Shaping a minibinder for a bacterial chemotaxis protein

A valine, set in a strand between a glutamate and a leucine, is the landmark of this site on a bacterial chemotaxis signal transduction protein. Its partner here is a 76-residue minibinder. Every structure is computed, and every effect comes from comparing predicted interfaces rather than from measurement.

Target sequence: MTAPTGALSPKSTAPAISGQLATFRLDGDLYGIEVEHVQEVLRSQQLTRVPLAPTAVAGLINLRGQVVTAIELRERLGRPPRPEGTDPVVIVVRLHGEAVSMLVDSIADVVDVDAGDFEAPPDTLEGQARDLIRGAYKLDGKLLLALDVQKAVSA

Starting binder: GPGDEPAYAVTARIGGRPRQIVVHAPADPDDLDNENVVLRFAPPTPRTERRVPIVDDASPEYLERLARLAEEFFNQ

Here is the predicted structure of the unmutated complex.
């Protein structure tokens, strides 16, 4: 059976996704990105501070000799800082051949989503989050927010 | 540093579904802890990444430990 999924939803002009999303939590909320963008996941790493960088830039990580920028997604989305004494998880994404990392609270499951279930972003999103969330999927009584990973990791 | 360790192909249950992933972990199982692992979702990228071949002679017991470690990563 080779029927395509419902990637052409008429209710949203944002690109909808059918496939697998890697999911993660920030401040209790669930977010997802296309799993094919994920290069690797690892525990918190020592960061090198970058003076004068934008606030969302947490620093630099040395990955096997490559220096990769680390973006604090809580800050990028306007969420409160992580509780003291907790360590983030690092998700390394590759976009257009470039690696960038994101700091998140925890990794969650990889889920299958259908473009036909894609809905416009919640009206309750404020500030920068309105520009960074492409839309949402309802999953078993919770909301999965589809993050625009390209915009999230860009200055 | 991260990802320099040997690579192991494992099946981990994530959300109740078996999924194949690659784990980078120490060759000596006595050196394993959750701060030493890298979990790779994507297949190896061919051109510019340093290649780390998949270990093909690891003990089944060690592979099972790595799979359970990966599962714990996703249940935080």

That valine is the target's Val41. In the starting model, binder Leu39 hydrogen-bonds to its backbone, while binder Phe41 and Phe73 rest against it. Each variant is made from, and compared with, the best design so far, called the current lead.

Q: Is alanine in place of Arg47, in the binder's second helix, bad news for binding?

A: No, predicted binding improves, and this becomes the current lead. The arginine has no lasting partner, whereas alanine nestles against target His37, Val38 and Gln39, perhaps because a small side chain lets the helix approach. Elsewhere, among other shifts, binder Arg19 gains a salt bridge to target Asp109 and binder Arg17 loses one to target Asp112.

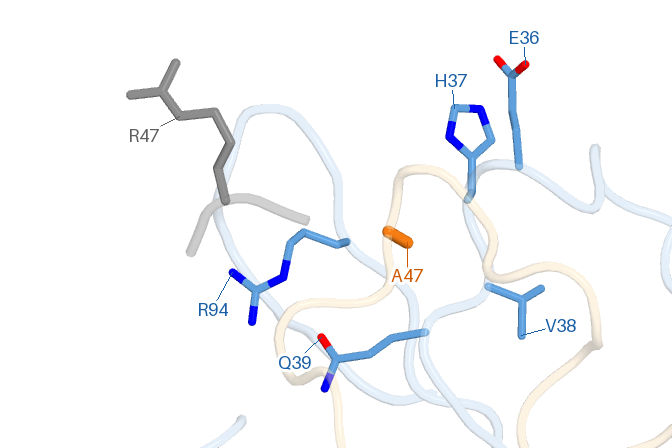
Alanine (orange) in place of binder Arg47 (gray), with target residues including His37, Val38 and Gln39 in blue. In every panel, a dashed line is a polar contact in that particular model; the description keeps to bonds found in a majority of the models.

Q: With phenylalanine in place of Pro43, in a binder loop, how well does the design bind?

A: Better, the model predicts, so the replacement is kept. Proline makes no steady contact, but the ring lies against target Ala22, Val35, Val38 and Val110, a nonpolar patch that it plausibly shields from water. The pose shifts, and binder Leu39 gives up its backbone bond to target Val41.

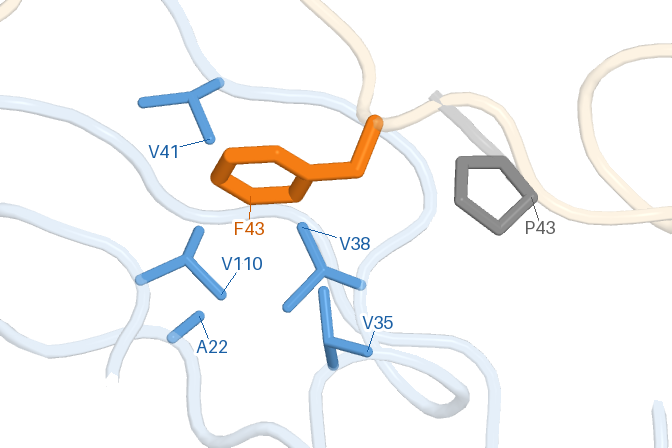
Phenylalanine in place of binder Pro43, with target Ala22, Val35, Val38 and Val110.

Q: What does phenylalanine in place of Asp4, in a loop near the binder's start, do to the interaction?

A: It greatly loosens the predicted interaction. The aspartate forms a salt bridge with target Arg64, which an uncharged ring cannot do. That loss may be why the model no longer places the binder reliably.

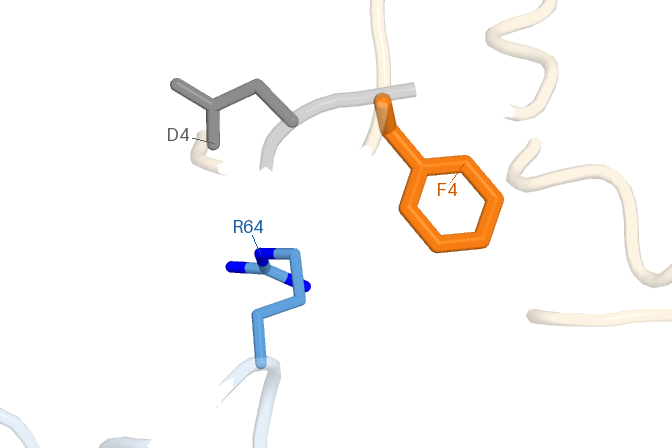
Phenylalanine in place of binder Asp4, with target Arg64.

Q: Is alanine in place of Arg40, on the binder's third strand, favourable or unfavourable?

A: Neither; it looks neutral in the model, and the current lead stands. The arginine forms a salt bridge with target Glu40 and leans on target Leu42 and Arg64, while alanine still touches Glu40 and Leu42. Losing the attraction to Glu40 may be offset by relieving repulsion from Arg64.

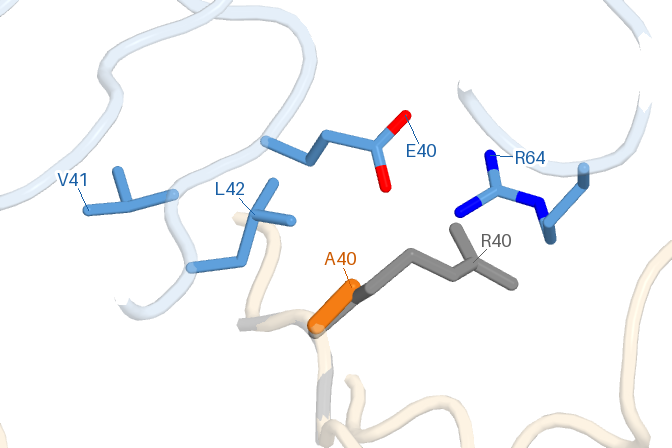
Alanine in place of binder Arg40, with target Glu40, Leu42 and Arg64.

Q: In the model, does arginine in place of the binder's Phe43 tighten or loosen the complex?

A: It loosens the modelled complex severely, leaving no dependable pose. The ring covers target Ala22, Val35, Val38 and Val110, and these nonpolar side chains probably offer a buried charge nothing in exchange for the water it sheds.

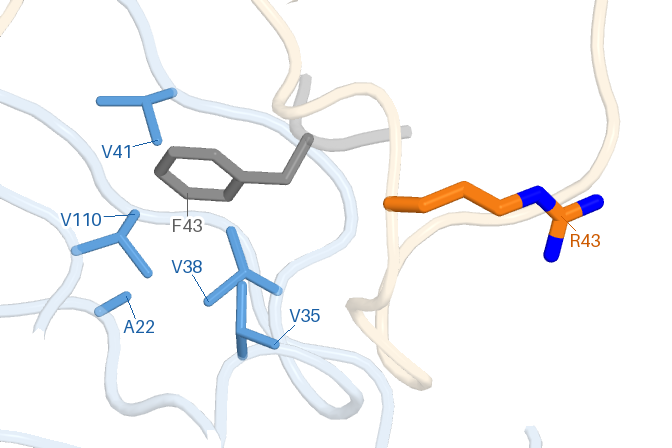
Arginine in place of binder Phe43, with target Ala22, Val35, Val38 and Val110.

Q: Is glutamate in place of Phe73, in the binder's third helix, bad news for binding?

A: Yes, predicted binding suffers badly. The ring presses against target Val41, Leu42, Arg43, Val89 and Ile107, whereas glutamate only grazes Arg43, Val89 and Ile107. Despite the positive charge nearby, this patch seems to want hydrophobic bulk.

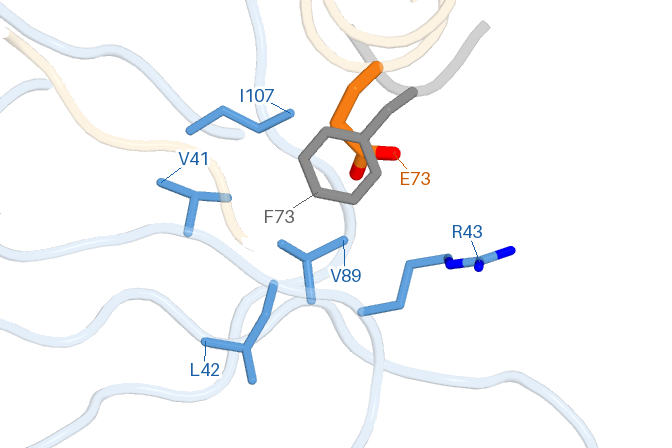
Glutamate in place of binder Phe73, with target Val41, Leu42, Arg43, Val89 and Ile107.

Q: With glutamate in place of Asp4, alanine in place of Phe73 and arginine in place of Gln76, how well does the binder hold?

A: Far less well, by prediction, and its position becomes uncertain. Glutamate keeps the charge that pairs with target Arg64, and the binder's terminal Gln76 merely brushes target Arg43. Removing the well-packed ring is therefore the likeliest cause, though the replacements cannot be judged separately.

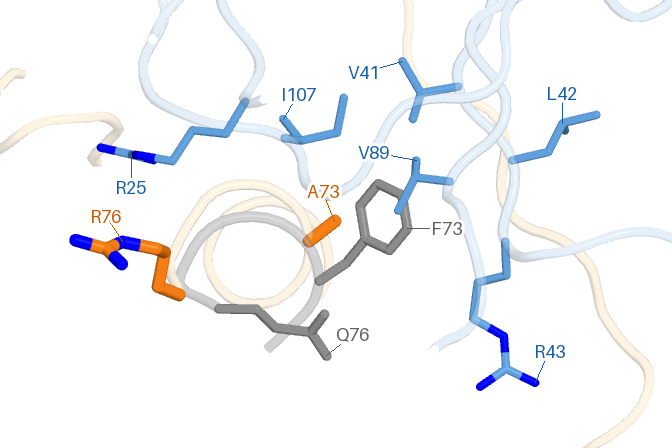
Alanine in place of binder Phe73 and arginine in place of Gln76, with target Val41, Leu42, Arg43, Val89 and Ile107.

Q: What does histidine in place of Phe41, on the binder's third strand, do to the interaction?

A: It weakens the computed interaction sharply, and no trustworthy arrangement emerges. In the current lead, binder Phe41 and target Val41 share a backbone hydrogen bond. Histidine has the same backbone, so that contact alone cannot explain the result; the larger, less polar ring may help seat the strand.

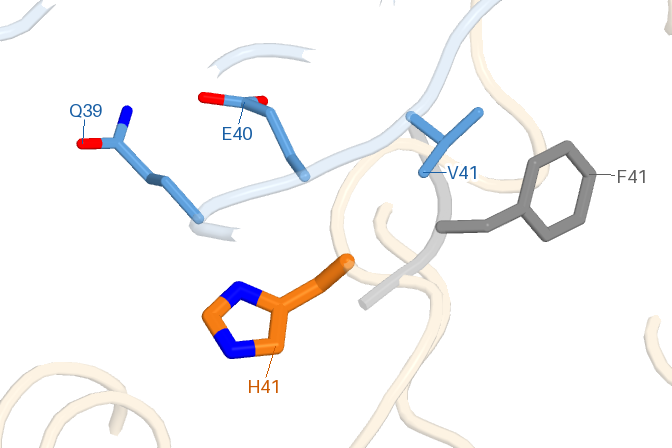
Histidine in place of binder Phe41, with target Gln39, Glu40 and Val41.

Q: Is valine in place of Thr48, in the binder's second helix, favourable or unfavourable?

A: Favourable in the prediction, and it joins the current lead. Valine swaps a hydroxyl for a methyl group, but both residues only skim target Val38 and Gln39. Binder Arg19 also loses its packing against target Val110, as does binder Phe43 against target Ala22, so the contacts do not explain the gain.

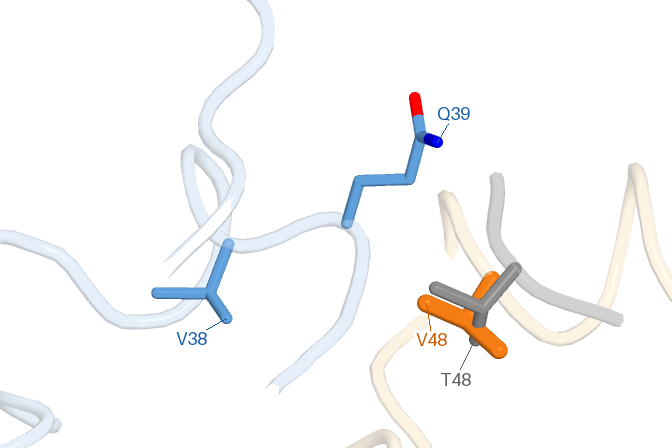
Valine in place of binder Thr48, with target Val38 and Gln39.

Q: Does the modelled complex tighten or loosen when the binder has alanine in place of both Phe43 and Phe73, and serine in place of Phe74?

A: It loosens drastically, with no credible pose predicted. Small side chains replace the ring on target Val35, Val38 and Val110, the ring on the patch around target Val41 and Val89, and its helix neighbour on target Ile107. Lost hydrophobic cover is the probable reason, although each replacement's share is unknown.

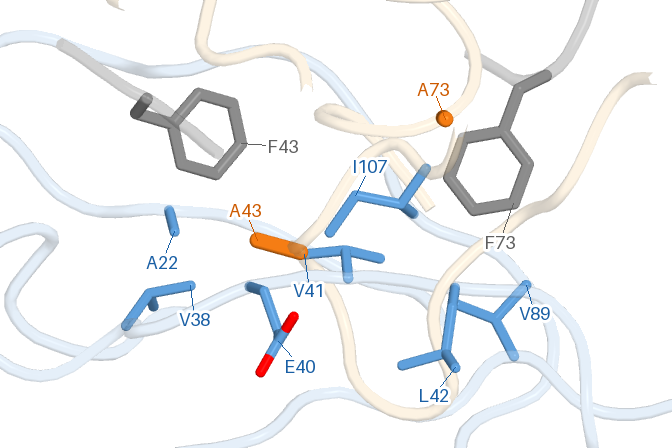
Alanine in place of binder Phe43 and Phe73, with target Val38, Val41, Val89, Ile107 and Val110.

Q: Is threonine in place of Val37, in a binder loop, bad news for binding?

A: No, predicted binding is about the same, and the current lead is unchanged. Neither side chain keeps in touch with the target, and their similar shapes probably make the exchange easy to absorb.

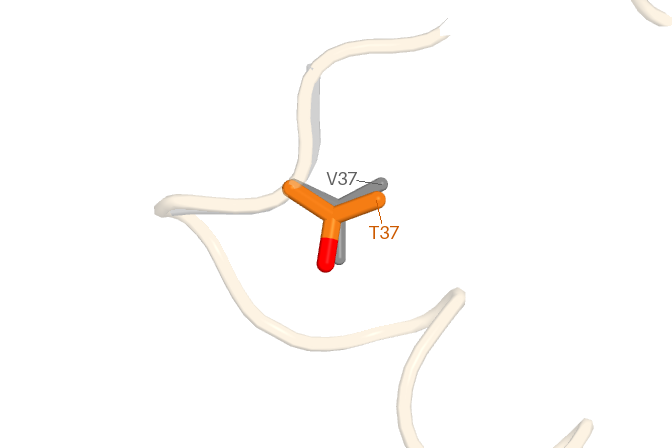
Threonine in place of binder Val37, with no target residue close enough to draw.

Q: With isoleucine in place of Ala42, on the binder's third strand, how well does the design bind?

A: Much less well, according to the model, which cannot settle on a placement. Alanine sits lightly against target Gln39 and Glu40. Light contact need not mean spare room: a bulky, branched side chain here may disturb the neighbouring binder Phe41 and Phe43.

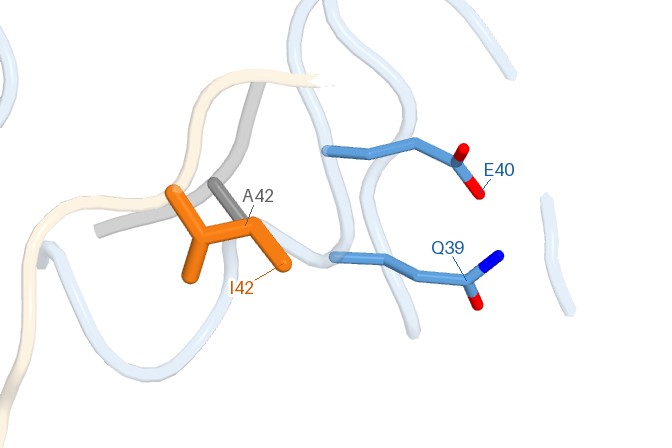
Isoleucine in place of binder Ala42, with target Gln39 and Glu40.

Q: What does histidine in place of Arg19, on the binder's second strand, do to the interaction?

A: It loosens the predicted interaction a great deal, leaving the pose in doubt. Arginine forms a salt bridge with target Asp109 and hydrogen-bonds to the backbone of target Val110. Histidine, shorter and mostly uncharged, is unlikely to do both.

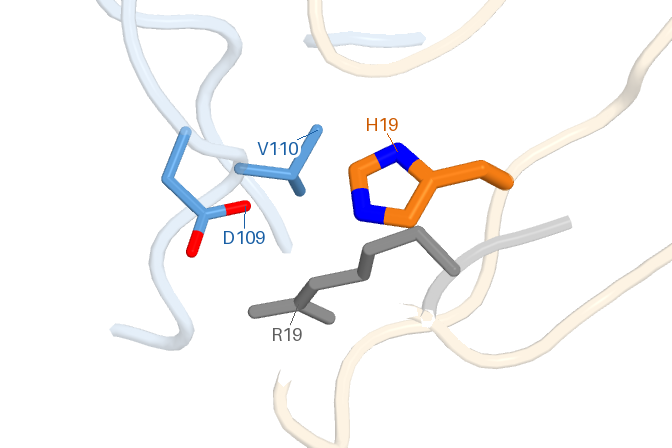
Histidine in place of binder Arg19, with target Asp109 and Val110.

Q: Is it favourable or unfavourable to give the binder isoleucine in place of Arg40, histidine in place of Phe43 and leucine in place of Phe74?

A: Strongly unfavourable in the model, with no reliable complex. The variant removes the charge paired with target Glu40, makes the ring facing target Val35, Val38 and Val110 more polar, and trims the side chain on target Ile107. Alanine is tolerated at binder position 40, which casts suspicion on the other replacements, but isoleucine may behave differently.

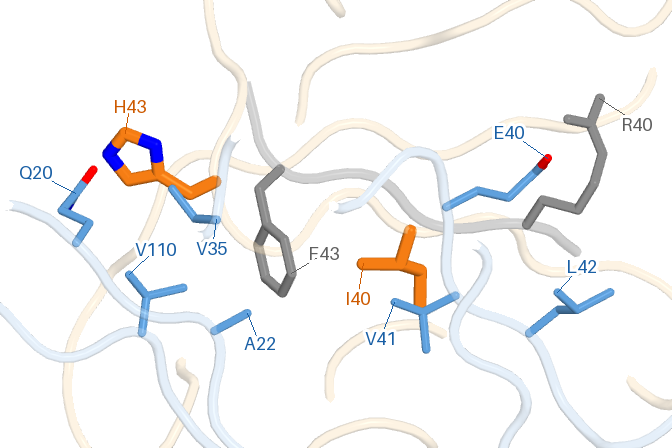
Isoleucine in place of binder Arg40 and histidine in place of Phe43, with target Val35, Glu40, Leu42 and Val110.

Q: Does the modelled complex tighten or loosen when the binder has valine in place of Arg19, isoleucine in place of Phe41 and tryptophan in place of Arg51?

A: It loosens greatly, and the predicted placement is unconvincing. Removing Arg51 from the binder's second helix might ease repulsion from target Arg94. However, valine cannot reproduce the polar links to target Asp109 and Val110, and isoleucine may unsettle the strand bonded to target Val41. No single replacement can be blamed.

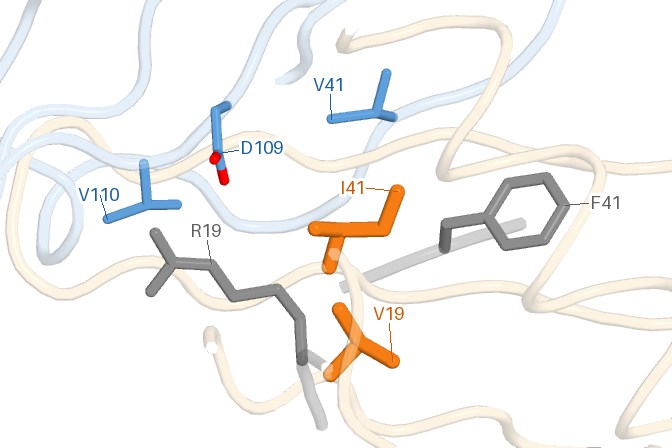
Valine in place of binder Arg19 and isoleucine in place of Phe41, with target Val41, Asp109 and Val110.

Q: Are serine in place of Gly3, threonine in place of Val37 and arginine in place of Leu69 bad news for the binder?

A: No, computed binding rises, and all are kept. Binder loop position 3 only grazes target Arg64 before and after, while binder positions 37 and 69, the latter in the third helix, have no steady target contact. Binder Phe74 newly reaches target Val41, so the benefit may be indirect. Threonine alone looks neutral, and the credit belongs to the set.

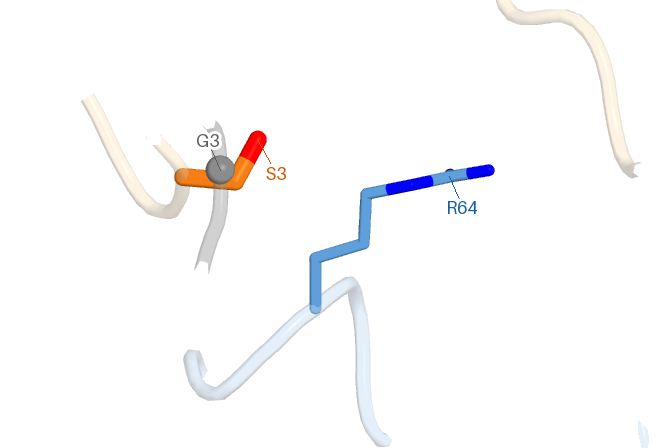
Serine in place of binder Gly3, with target Arg64.

This last variant is the best overall, and it is predicted to bind far better than the starting design. It carries Ser3, Thr37, Phe43, Ala47, Val48 and Arg69.

Final binder: GPSDEPAYAVTARIGGRPRQIVVHAPADPDDLDNENTVLRFAFPTPAVERRVPIVDDASPEYLERLARRAEEFFNQ

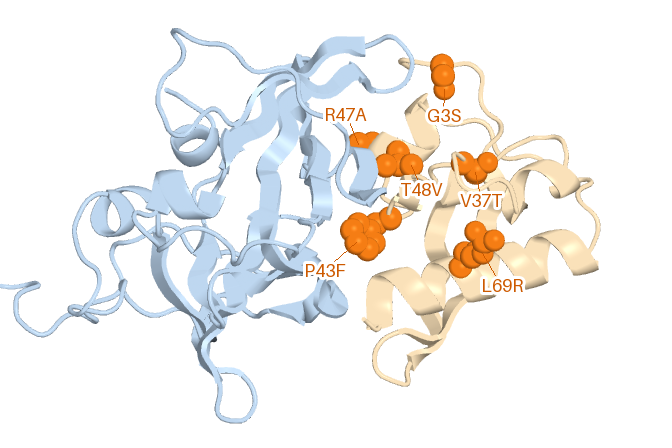
The final complex, with the target pale blue, the binder pale orange and side chains that differ from the start as orange spheres.

For this target, the predictions favour large nonpolar rings on its hydrophobic patches: binder Phe43 on target Ala22, Val35, Val38 and Val110, and binder Phe73 around target Val41, Val89 and Ile107. Binder Phe74 lies alongside, though it is never tested alone. They also favour phenylalanine at binder position 41, whose backbone pairs with target Val41, and arginine at binder position 19, reaching target Asp109 and Val110. An acidic side chain near target Arg64 appears useful, a role filled earlier by binder Asp4 and in the final model by binder Glu5.

Small side chains suit binder positions 42 and 47, and valine is preferred to threonine at 48, while 37 and 40 show some tolerance. The predictions argue against putting charge or polarity on the hydrophobic patches, shrinking the rings that cover them, shortening binder Arg19, or adding bulk at binder position 42.